Target, the head maturation protease of Patiencevirus patience (possibly one domain of it): MTDVDNPASPSHRNHLISTNGKRAVLIEPEIPLLESTVSQLLEELDGHYLERCGFISKHEQNIYPVHNAHEFASMNFYMDEDDAVEAIRNIYDRDHDEIMGIYHTHPNGYPWPSPRDILGWPKVELGWRYFLVSRGNVTEWRLISD

Starting design, a 65-residue minibinder: MRVPVEPDDGGRLLRERVKEINDDLYLVIRVYEDDDGDDERRVVYLVNKDGSVEPLFFDFARSDR

Folding the sequences together gives this model.
């Protein structure tokens, strides 16, 4: 495997081809995640063979896990609707914050968003941030339309 | 309550569910048939009760392999 296959590598082009020409780009955010948030995301990956997913809040950057109800959860995620509602209620009502973005983990070690991940992410113009947790790293991705 | 259908890939709407979050917010969950009919595609909208609508996330589920 070459450095061009590792999105964290400086030699990586930061582009992935997906279905219908949509692409995800690895970004260096202007506002990085808190170290405590990164640690919590790495705990979502560590010791689990199923993909985990959830929300991250905007101001406090707390993690709100949501049950992955996907039939093939080792390689996919599908947020349970009732758990998603509860997580969003906890963000807005209990914790008086907003959604910053979503995360999911790749316990198989695949370091990129899959084509399905790219197709399933909300539109980037909404200002949400998308995080992938794999191989002991947290990376952030943005969709490029066209 | 009506939620505008944001641009999607087409496909036939199979189901729609509404789940209330709080006094201001709710989710609309729409499940579409994929073009080849083998899969279902879920689209979830976060809707403010004042009429603004934002897509929350798209999830794909495969009904078979």

The binder's strands lie against a target helix bearing Glu81, Val85, Ile88 and Tyr92, loops bearing Tyr78, Met79 and Trp128, and a second helix bearing Arg116. Residues numbered up to 65 are the binder's unless marked otherwise; higher numbers are the target's. All structures and binding effects are computed, not measured. Each trial mutates the incumbent, the best design so far.

Trial 1. Leu27 packs against Val85, Phe60 against Leu119 and Gly120, and Arg65 has no steady partner. Do isoleucine, leucine and histidine in their respective places make a better binder?

Result: No, a poorer one is predicted. The binder shifts, Ile27 meets Ile88, and Leu60 only grazes Tyr78. Lys19 loses its salt bridge to Asp82. The rearrangement obscures which mutation is responsible.

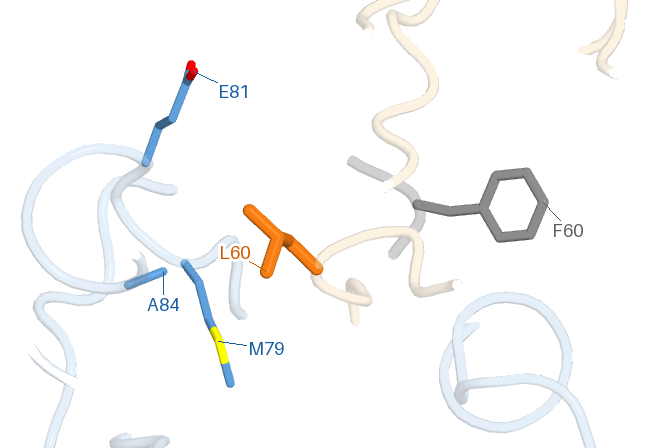
Leucine in place of Phe60 near Met79, Glu81 and Ala84, with the old binder overlaid on the new pose (old side chain gray, new orange, target blue). Throughout, dashed lines are the polar contacts of just the one model drawn; the text follows the consensus of the predictions, so the two can differ.

Trial 2. Loop residue Pro7 has no steady contact, while Phe57, on the fourth strand, rests on Met79. Do aspartate in place of Pro7 and glutamate in place of Phe57 reduce the binder's hold?

Result: Yes, the predicted hold is reduced. The pose moves and Glu57 merely brushes Pro122 and Lys123. A carboxylate probably cannot replace a ring against nonpolar methionine.

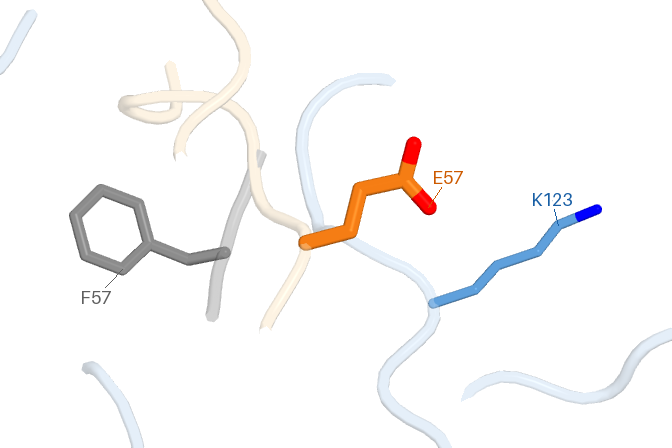
Glutamate in place of Phe57 near Lys123, with the old binder overlaid.

Trial 3. Lys19 touches Glu81 and Val85 and pairs with Asp82; Phe58 bonds to Gly120 backbone to backbone; Asp59 touches Tyr78. Are tyrosine, threonine and glutamine in their respective places a gain, a loss or neutral?

Result: A predicted gain, and all three carry forward. Tyr19 hydrogen-bonds to Glu81, Thr58 keeps the backbone bond, and Gln59 reaches Met79, bonding to its backbone. Glutamine's longer reach and donor amide may help, though no mutation is tested alone.

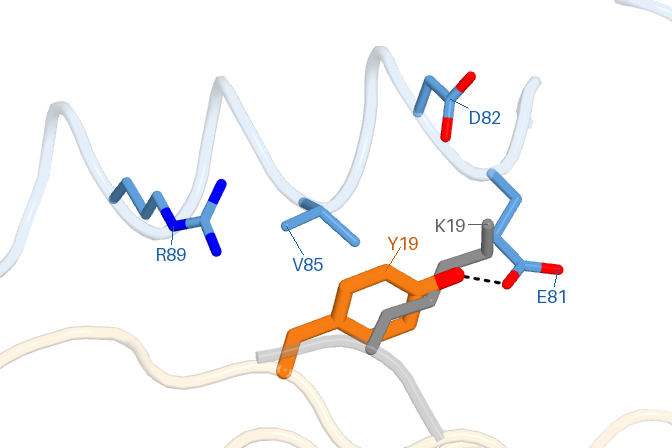
Tyrosine in place of Lys19, with Glu81, Asp82, Val85 and Arg89.

Trial 4. Glu20's backbone bonds to Arg89, Asp35 has no steady partner, and Ser63 skims Phe72 and Asn76. What do arginine, glutamate and aspartate in their respective places do to the complex's strength?

Result: Nothing notable is predicted. Arg20 keeps the bond, which needs no particular side chain. Asp63 engages Phe72 and Asn76, perhaps offset by Asp64 losing its salt bridge to Arg116.

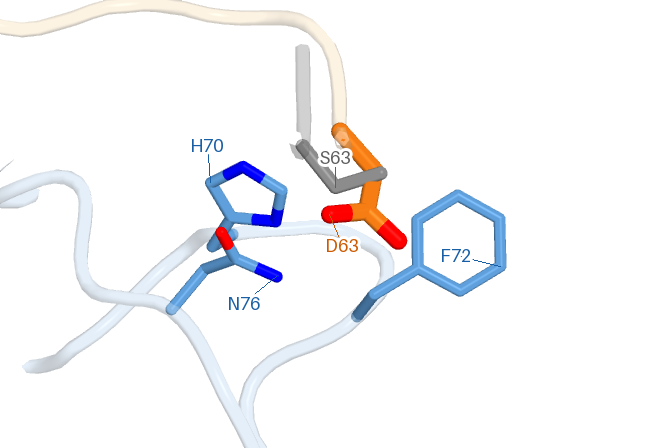
Aspartate in place of Ser63, with His70, Phe72 and Asn76.

Trial 5. Phe60 lies against Arg116 and Leu119; Ala61 touches Tyr78 and bonds through its backbone to His70. How do alanine in place of Phe60 and glycine in place of Ala61 rate?

Result: Neutral, most likely, by prediction. Both smaller residues nearly lose contact, but Glu40 bonds to Tyr78 and Arg62 pairs with Glu71, which may compensate.

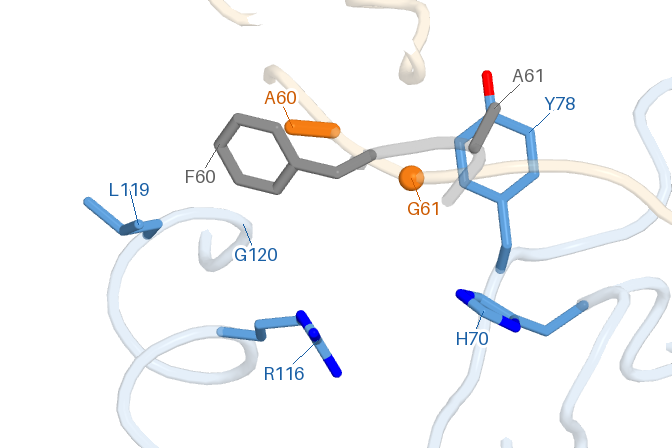
Alanine and glycine in place of Phe60 and Ala61, with His70, Tyr78, Arg116 and Leu119.

Trial 6. Ser63 skims the target, and Asp64 forms a salt bridge with Arg116. Do glutamate in place of Ser63 and tyrosine in place of Asp64 make a better binder?

Result: No, the two designs are predicted to be on par. Glu63 meets Phe72, and Tyr64 lies against Arg116 without the charge pairing, suggesting that this bridge is dispensable.

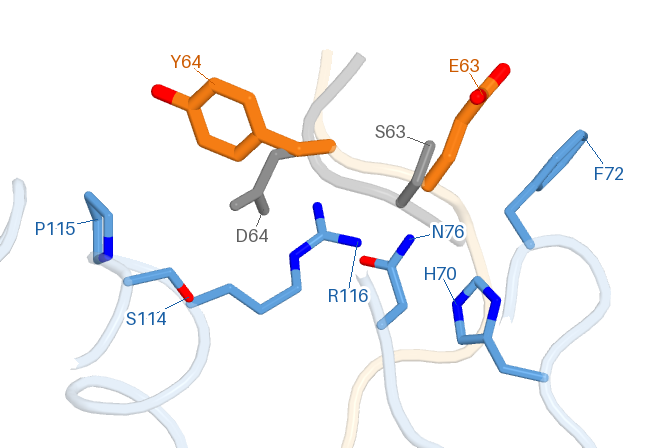
Glutamate and tyrosine in place of Ser63 and Asp64, with Phe72, Asn76 and Arg116.

Trial 7. Asn22 touches Asp93, Phe60 rests on Arg116 and Leu119, and Ser63 makes only glancing contact. Do arginine, glutamate and threonine in their respective places loosen the hold?

Result: Yes, the modelled hold is looser. Arg22 bonds to Tyr92's backbone, but Glu60 and Thr63 contribute almost no contact, and Asp64 approaches the like-charged Glu71. Since alanine was tolerated at 60, added charge may matter more than the missing ring.

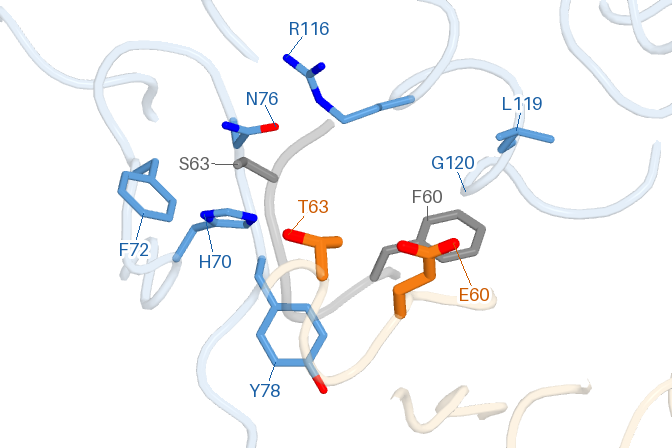
Glutamate and threonine in place of Phe60 and Ser63, with His70, Tyr78, Arg116 and Leu119.

Trial 8. Loop residues Asp39 and Asp64 both pair with Arg116. Are asparagine in place of Asp39 and glutamate in place of Asp64 a gain, a loss or neutral?

Result: Neutral, as computed. Both salt bridges disappear, though Glu64 still touches Arg116. Water probably competes with such loop charge pairs, leaving them worth little.

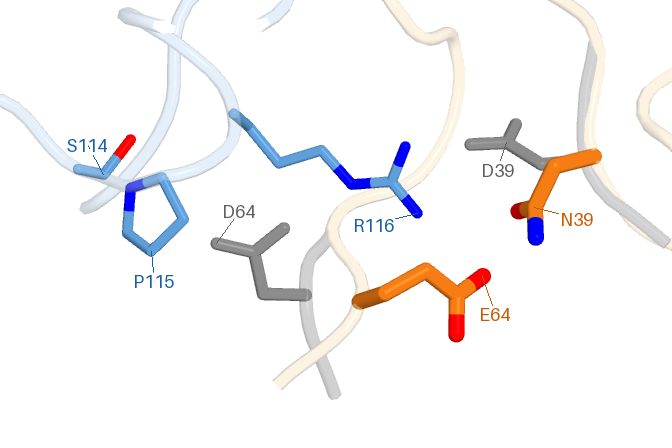
Asparagine and glutamate in place of Asp39 and Asp64, with Ser114, Pro115 and Arg116.

Trial 9. On neighboring strands, Ile29 packs against Glu81 and Leu46 against Tyr92. What do lysine in place of Ile29 and valine in place of Leu46 do to the complex?

Result: They greatly weaken it in the prediction. No reliable pose emerges, so contacts cannot explain why. Burying a charge or shortening a packing side chain could each be costly.

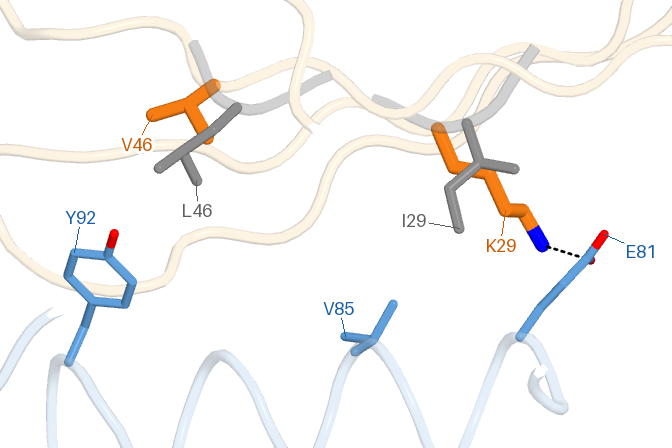
Lysine and valine in place of Ile29 and Leu46, with Glu81, Val85 and Tyr92.

Trial 10. Tyr19 bonds to Glu81 and covers Val85, while Asp64 pairs with Arg116. How do arginine in place of Tyr19 and glutamine in place of Asp64 rate?

Result: Most likely neutral in the model. Gln64 hardly reaches Arg116. Arg19 bridges Glu81 and Asp82, but sits near positive Arg89, and Arg42 loses its bridge to Glu81. These effects may cancel.

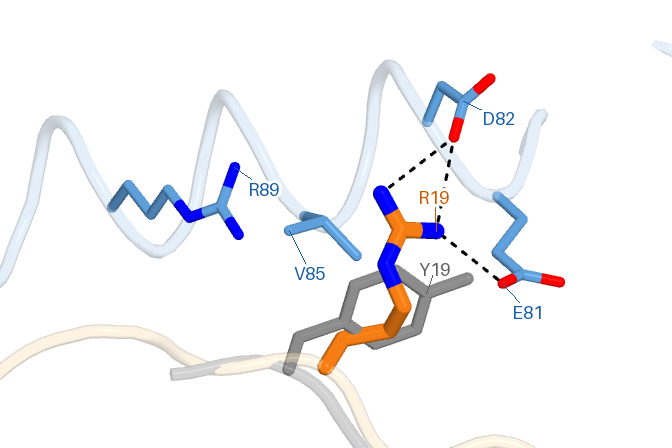
Arginine in place of Tyr19, with Glu81, Asp82, Val85 and Arg89.

Trial 11. Val44, on the third strand, has no steady contact; Phe57 sits among Met79, Ile102, Trp128 and the target's Phe55. Do phenylalanine in place of Val44 and methionine in place of Phe57 make a better binder?

Result: Yes, it is predicted to be better and becomes the incumbent. Phe44 reaches Ala84, while Met57 keeps all those partners except Trp128, which Leu46 and the binder's Pro55 now engage. A larger ring and a flexible nonpolar chain may together fit more snugly.

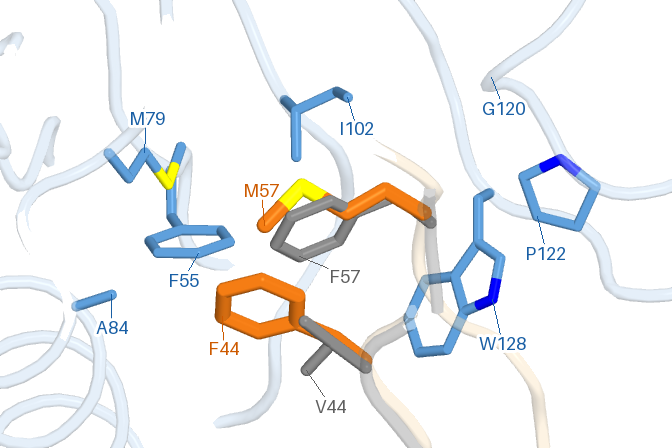
Phenylalanine and methionine in place of Val44 and Phe57, with Met79, Ala84, Ile102 and Trp128.

Trial 12. Leu25 packs against Tyr92; Gln59 touches Tyr78 and bonds to Met79's backbone. Do glutamine in place of Leu25 and lysine in place of Gln59 reduce the hold?

Result: Yes, the predicted hold drops sharply. Gln25 scarcely touches Tyr92, and Lys59 meets Phe77 and Tyr78 but loses Met79. Giving up both nonpolar packing and a hydrogen bond is the likely cost.

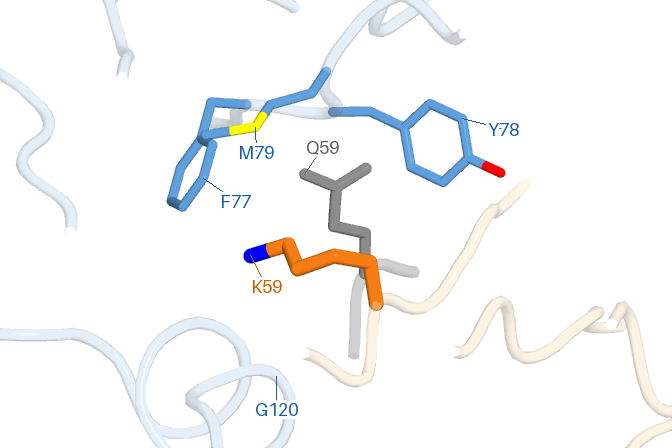
Lysine in place of Gln59, with Phe77, Tyr78 and Met79.

Trial 13. Met57 nestles against Met79, Ile102 and the target's Phe55; Asp64 contacts Ser114 and Arg116. Are aspartate in place of Met57 and glutamate in place of Asp64 a gain, a loss or neutral?

Result: A predicted loss. The binder shifts, Asp57 only brushes Leu126, and Glu64 has no steady partner. Glu64 was tolerated earlier, so suspicion falls on putting an acid in the nonpolar pocket.

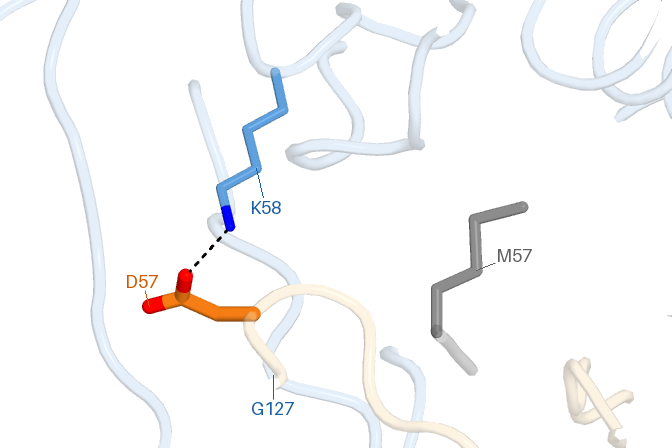
Aspartate in place of Met57 near the target's Lys58 and Gly127, with the old binder overlaid.

Trial 14. Ile29 touches Glu81; Arg42 rests on Tyr78, bonds to Met79's backbone and pairs with Glu81. What do leucine in place of Ile29 and alanine in place of Arg42 do to the complex?

Result: They are expected to weaken it. Leu29 keeps its contact, but Ala42 retains only Tyr78, and Arg17 and Tyr19 lose their bonds to Glu81. Arginine may help organize this polar cluster.

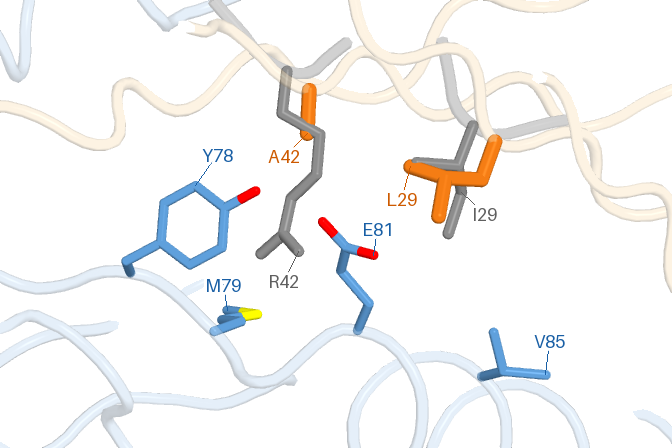
Leucine and alanine in place of Ile29 and Arg42, with Tyr78, Met79 and Glu81.

Trial 15. On the first strand, Glu20's backbone bonds to Arg89, and Ile21 packs against Ile88, Arg89 and Tyr92. How do lysine in place of Glu20 and valine in place of Ile21 rate?

Result: Beneficial, most likely, by prediction, and both are kept. Their own contacts are unchanged and do not explain the gain. Farther away, Leu56's backbone bonds to Tyr130 and Met57 meets Phe77, perhaps reflecting better seating.

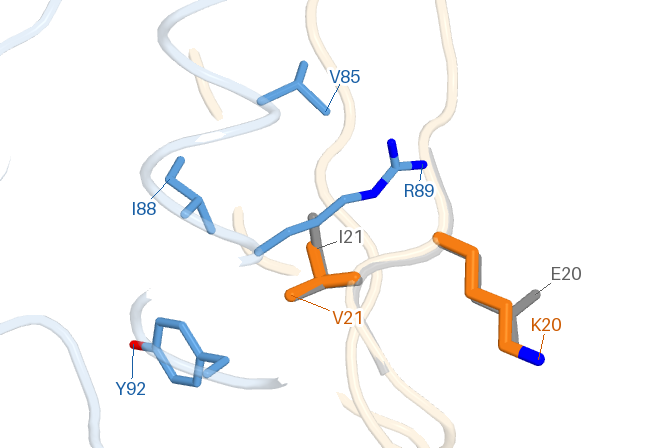
Lysine and valine in place of Glu20 and Ile21, with Ile88, Arg89 and Tyr92.

Trial 16. Arg42 links Tyr78, Met79 and Glu81, while loop residue Asp50 has no steady contact. Do methionine in place of Arg42 and glutamate in place of Asp50 make a better binder?

Result: No, the model makes it poorer. Met42 packs against Tyr78 and Glu81 but forms neither polar bond, and Glu50 stays clear. Length alone apparently cannot replace arginine's charged, hydrogen-bonding tip.

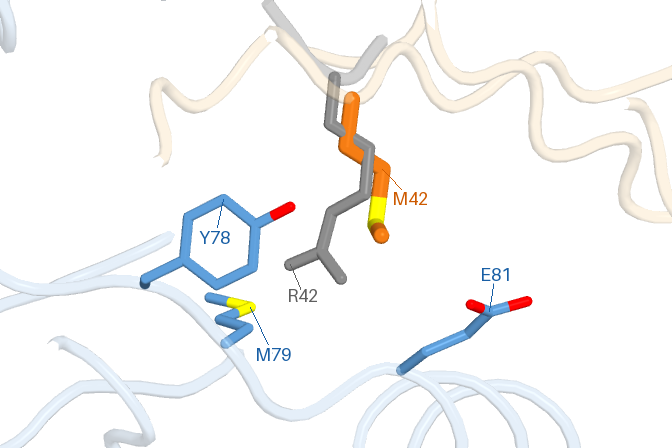
Methionine in place of Arg42, with Tyr78, Met79 and Glu81.

Trial 17. Arg42 pairs with Glu81, Leu56 packs against Ile99, Ile102 and Trp128, and Ala61 touches Tyr78 and His70. Do methionine, serine and isoleucine in their respective places reduce the hold?

Result: Yes, the computed hold is far weaker. Ile61 keeps alanine's contacts, but Met42 again lacks the polar bonds and Ser56 leaves its pocket. Serine is probably too small and polar for it.

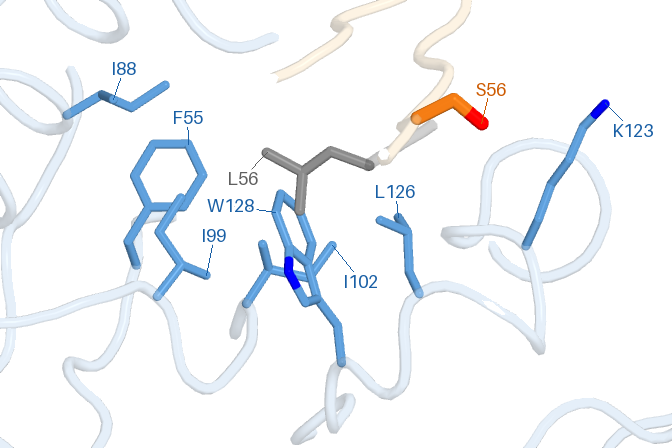
Serine in place of Leu56, with Ile99, Ile102, Leu126 and Trp128.

Trial 18. Leu56 occupies its nonpolar pocket, and Ala61 touches Tyr78 and His70. With Arg42 retained, are serine in place of Leu56 and isoleucine in place of Ala61 a gain, a loss or neutral?

Result: A predicted loss, though smaller than the previous one, which supports a separate contribution from Arg42. Ser56 again makes only glancing contacts, and Ile61 loses the His70 bond. The vacated pocket is the likelier cause.

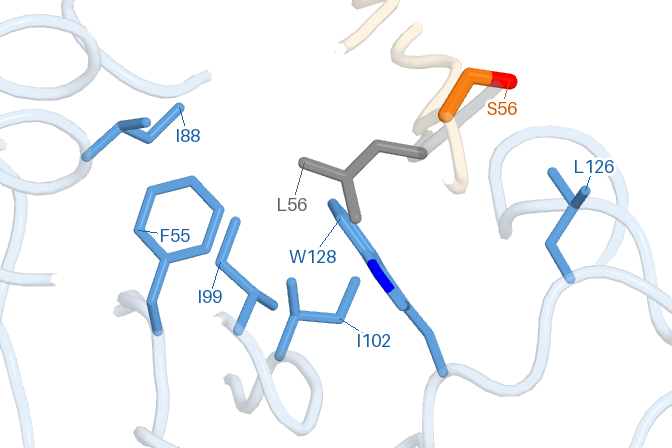
Serine in place of Leu56, with Ile88, Ile99, Ile102 and Trp128.

Trial 19. Gln59 lies along Phe77, Tyr78 and Met79, bonding to Met79's backbone; Asp64 contacts Asn76 and Arg116. What do histidine in place of Gln59 and tyrosine in place of Asp64 do to the complex?

Result: They weaken the modelled complex. His59 keeps the packing without the hydrogen bond, and Tyr64 keeps only packing against Arg116. Since Tyr64 was tolerated before, the missing bond to Met79 is the stronger suspect.

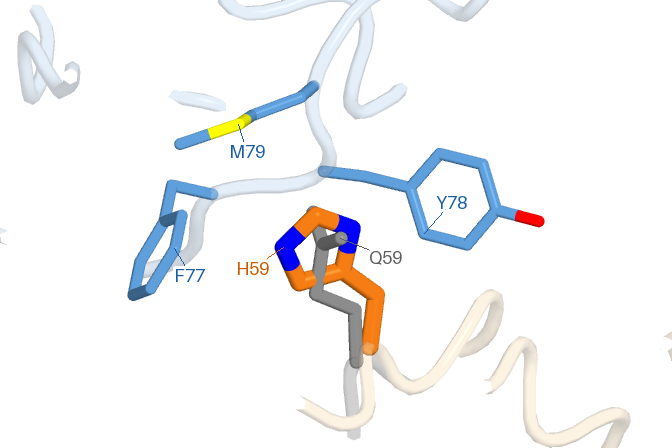
Histidine in place of Gln59, with Phe77, Tyr78 and Met79.

The overall best design, from trial 15, combines Tyr19, Lys20, Val21, Phe44, Met57, Thr58 and Gln59 and is predicted to bind far better than the start: MRVPVEPDDGGRLLRERVYKVNDDLYLVIRVYEDDDGDDERRVFYLVNKDGSVEPLMTQFARSDR

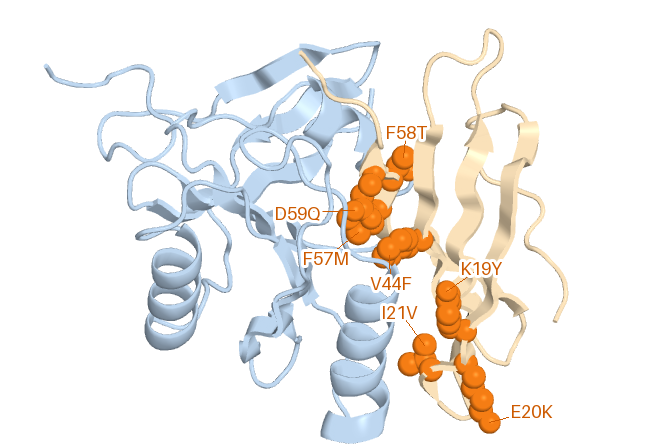
The final complex, target pale blue and binder pale orange, with side chains that differ from the start as orange spheres.

For this target, the predictions favor nonpolar side chains at the heart of the interface: leucine at 56 against Ile99, Ile102 and Trp128, and methionine or phenylalanine at 57 against Met79. The best design adds Phe44 against Ala84 and keeps nonpolar residues at 21, 25, 27, 29 and 46, although their individual contributions are unresolved. Beside this packing, the favored polar anchors are Arg42, reaching Glu81 and Met79's backbone, and Gln59, bonding to the same methionine. Position 19 accommodates tyrosine or arginine facing Glu81.

The predictions disfavor acids at 57, serine at 56, and replacements that remove the polar bonds at 42 or 59. Variants with glutamine at 25, or lysine at 29 with valine at 46, fare especially badly. Loop positions 39, 63 and 64 appear more forgiving, and their charge pairs with Arg116, where present, seem to add little.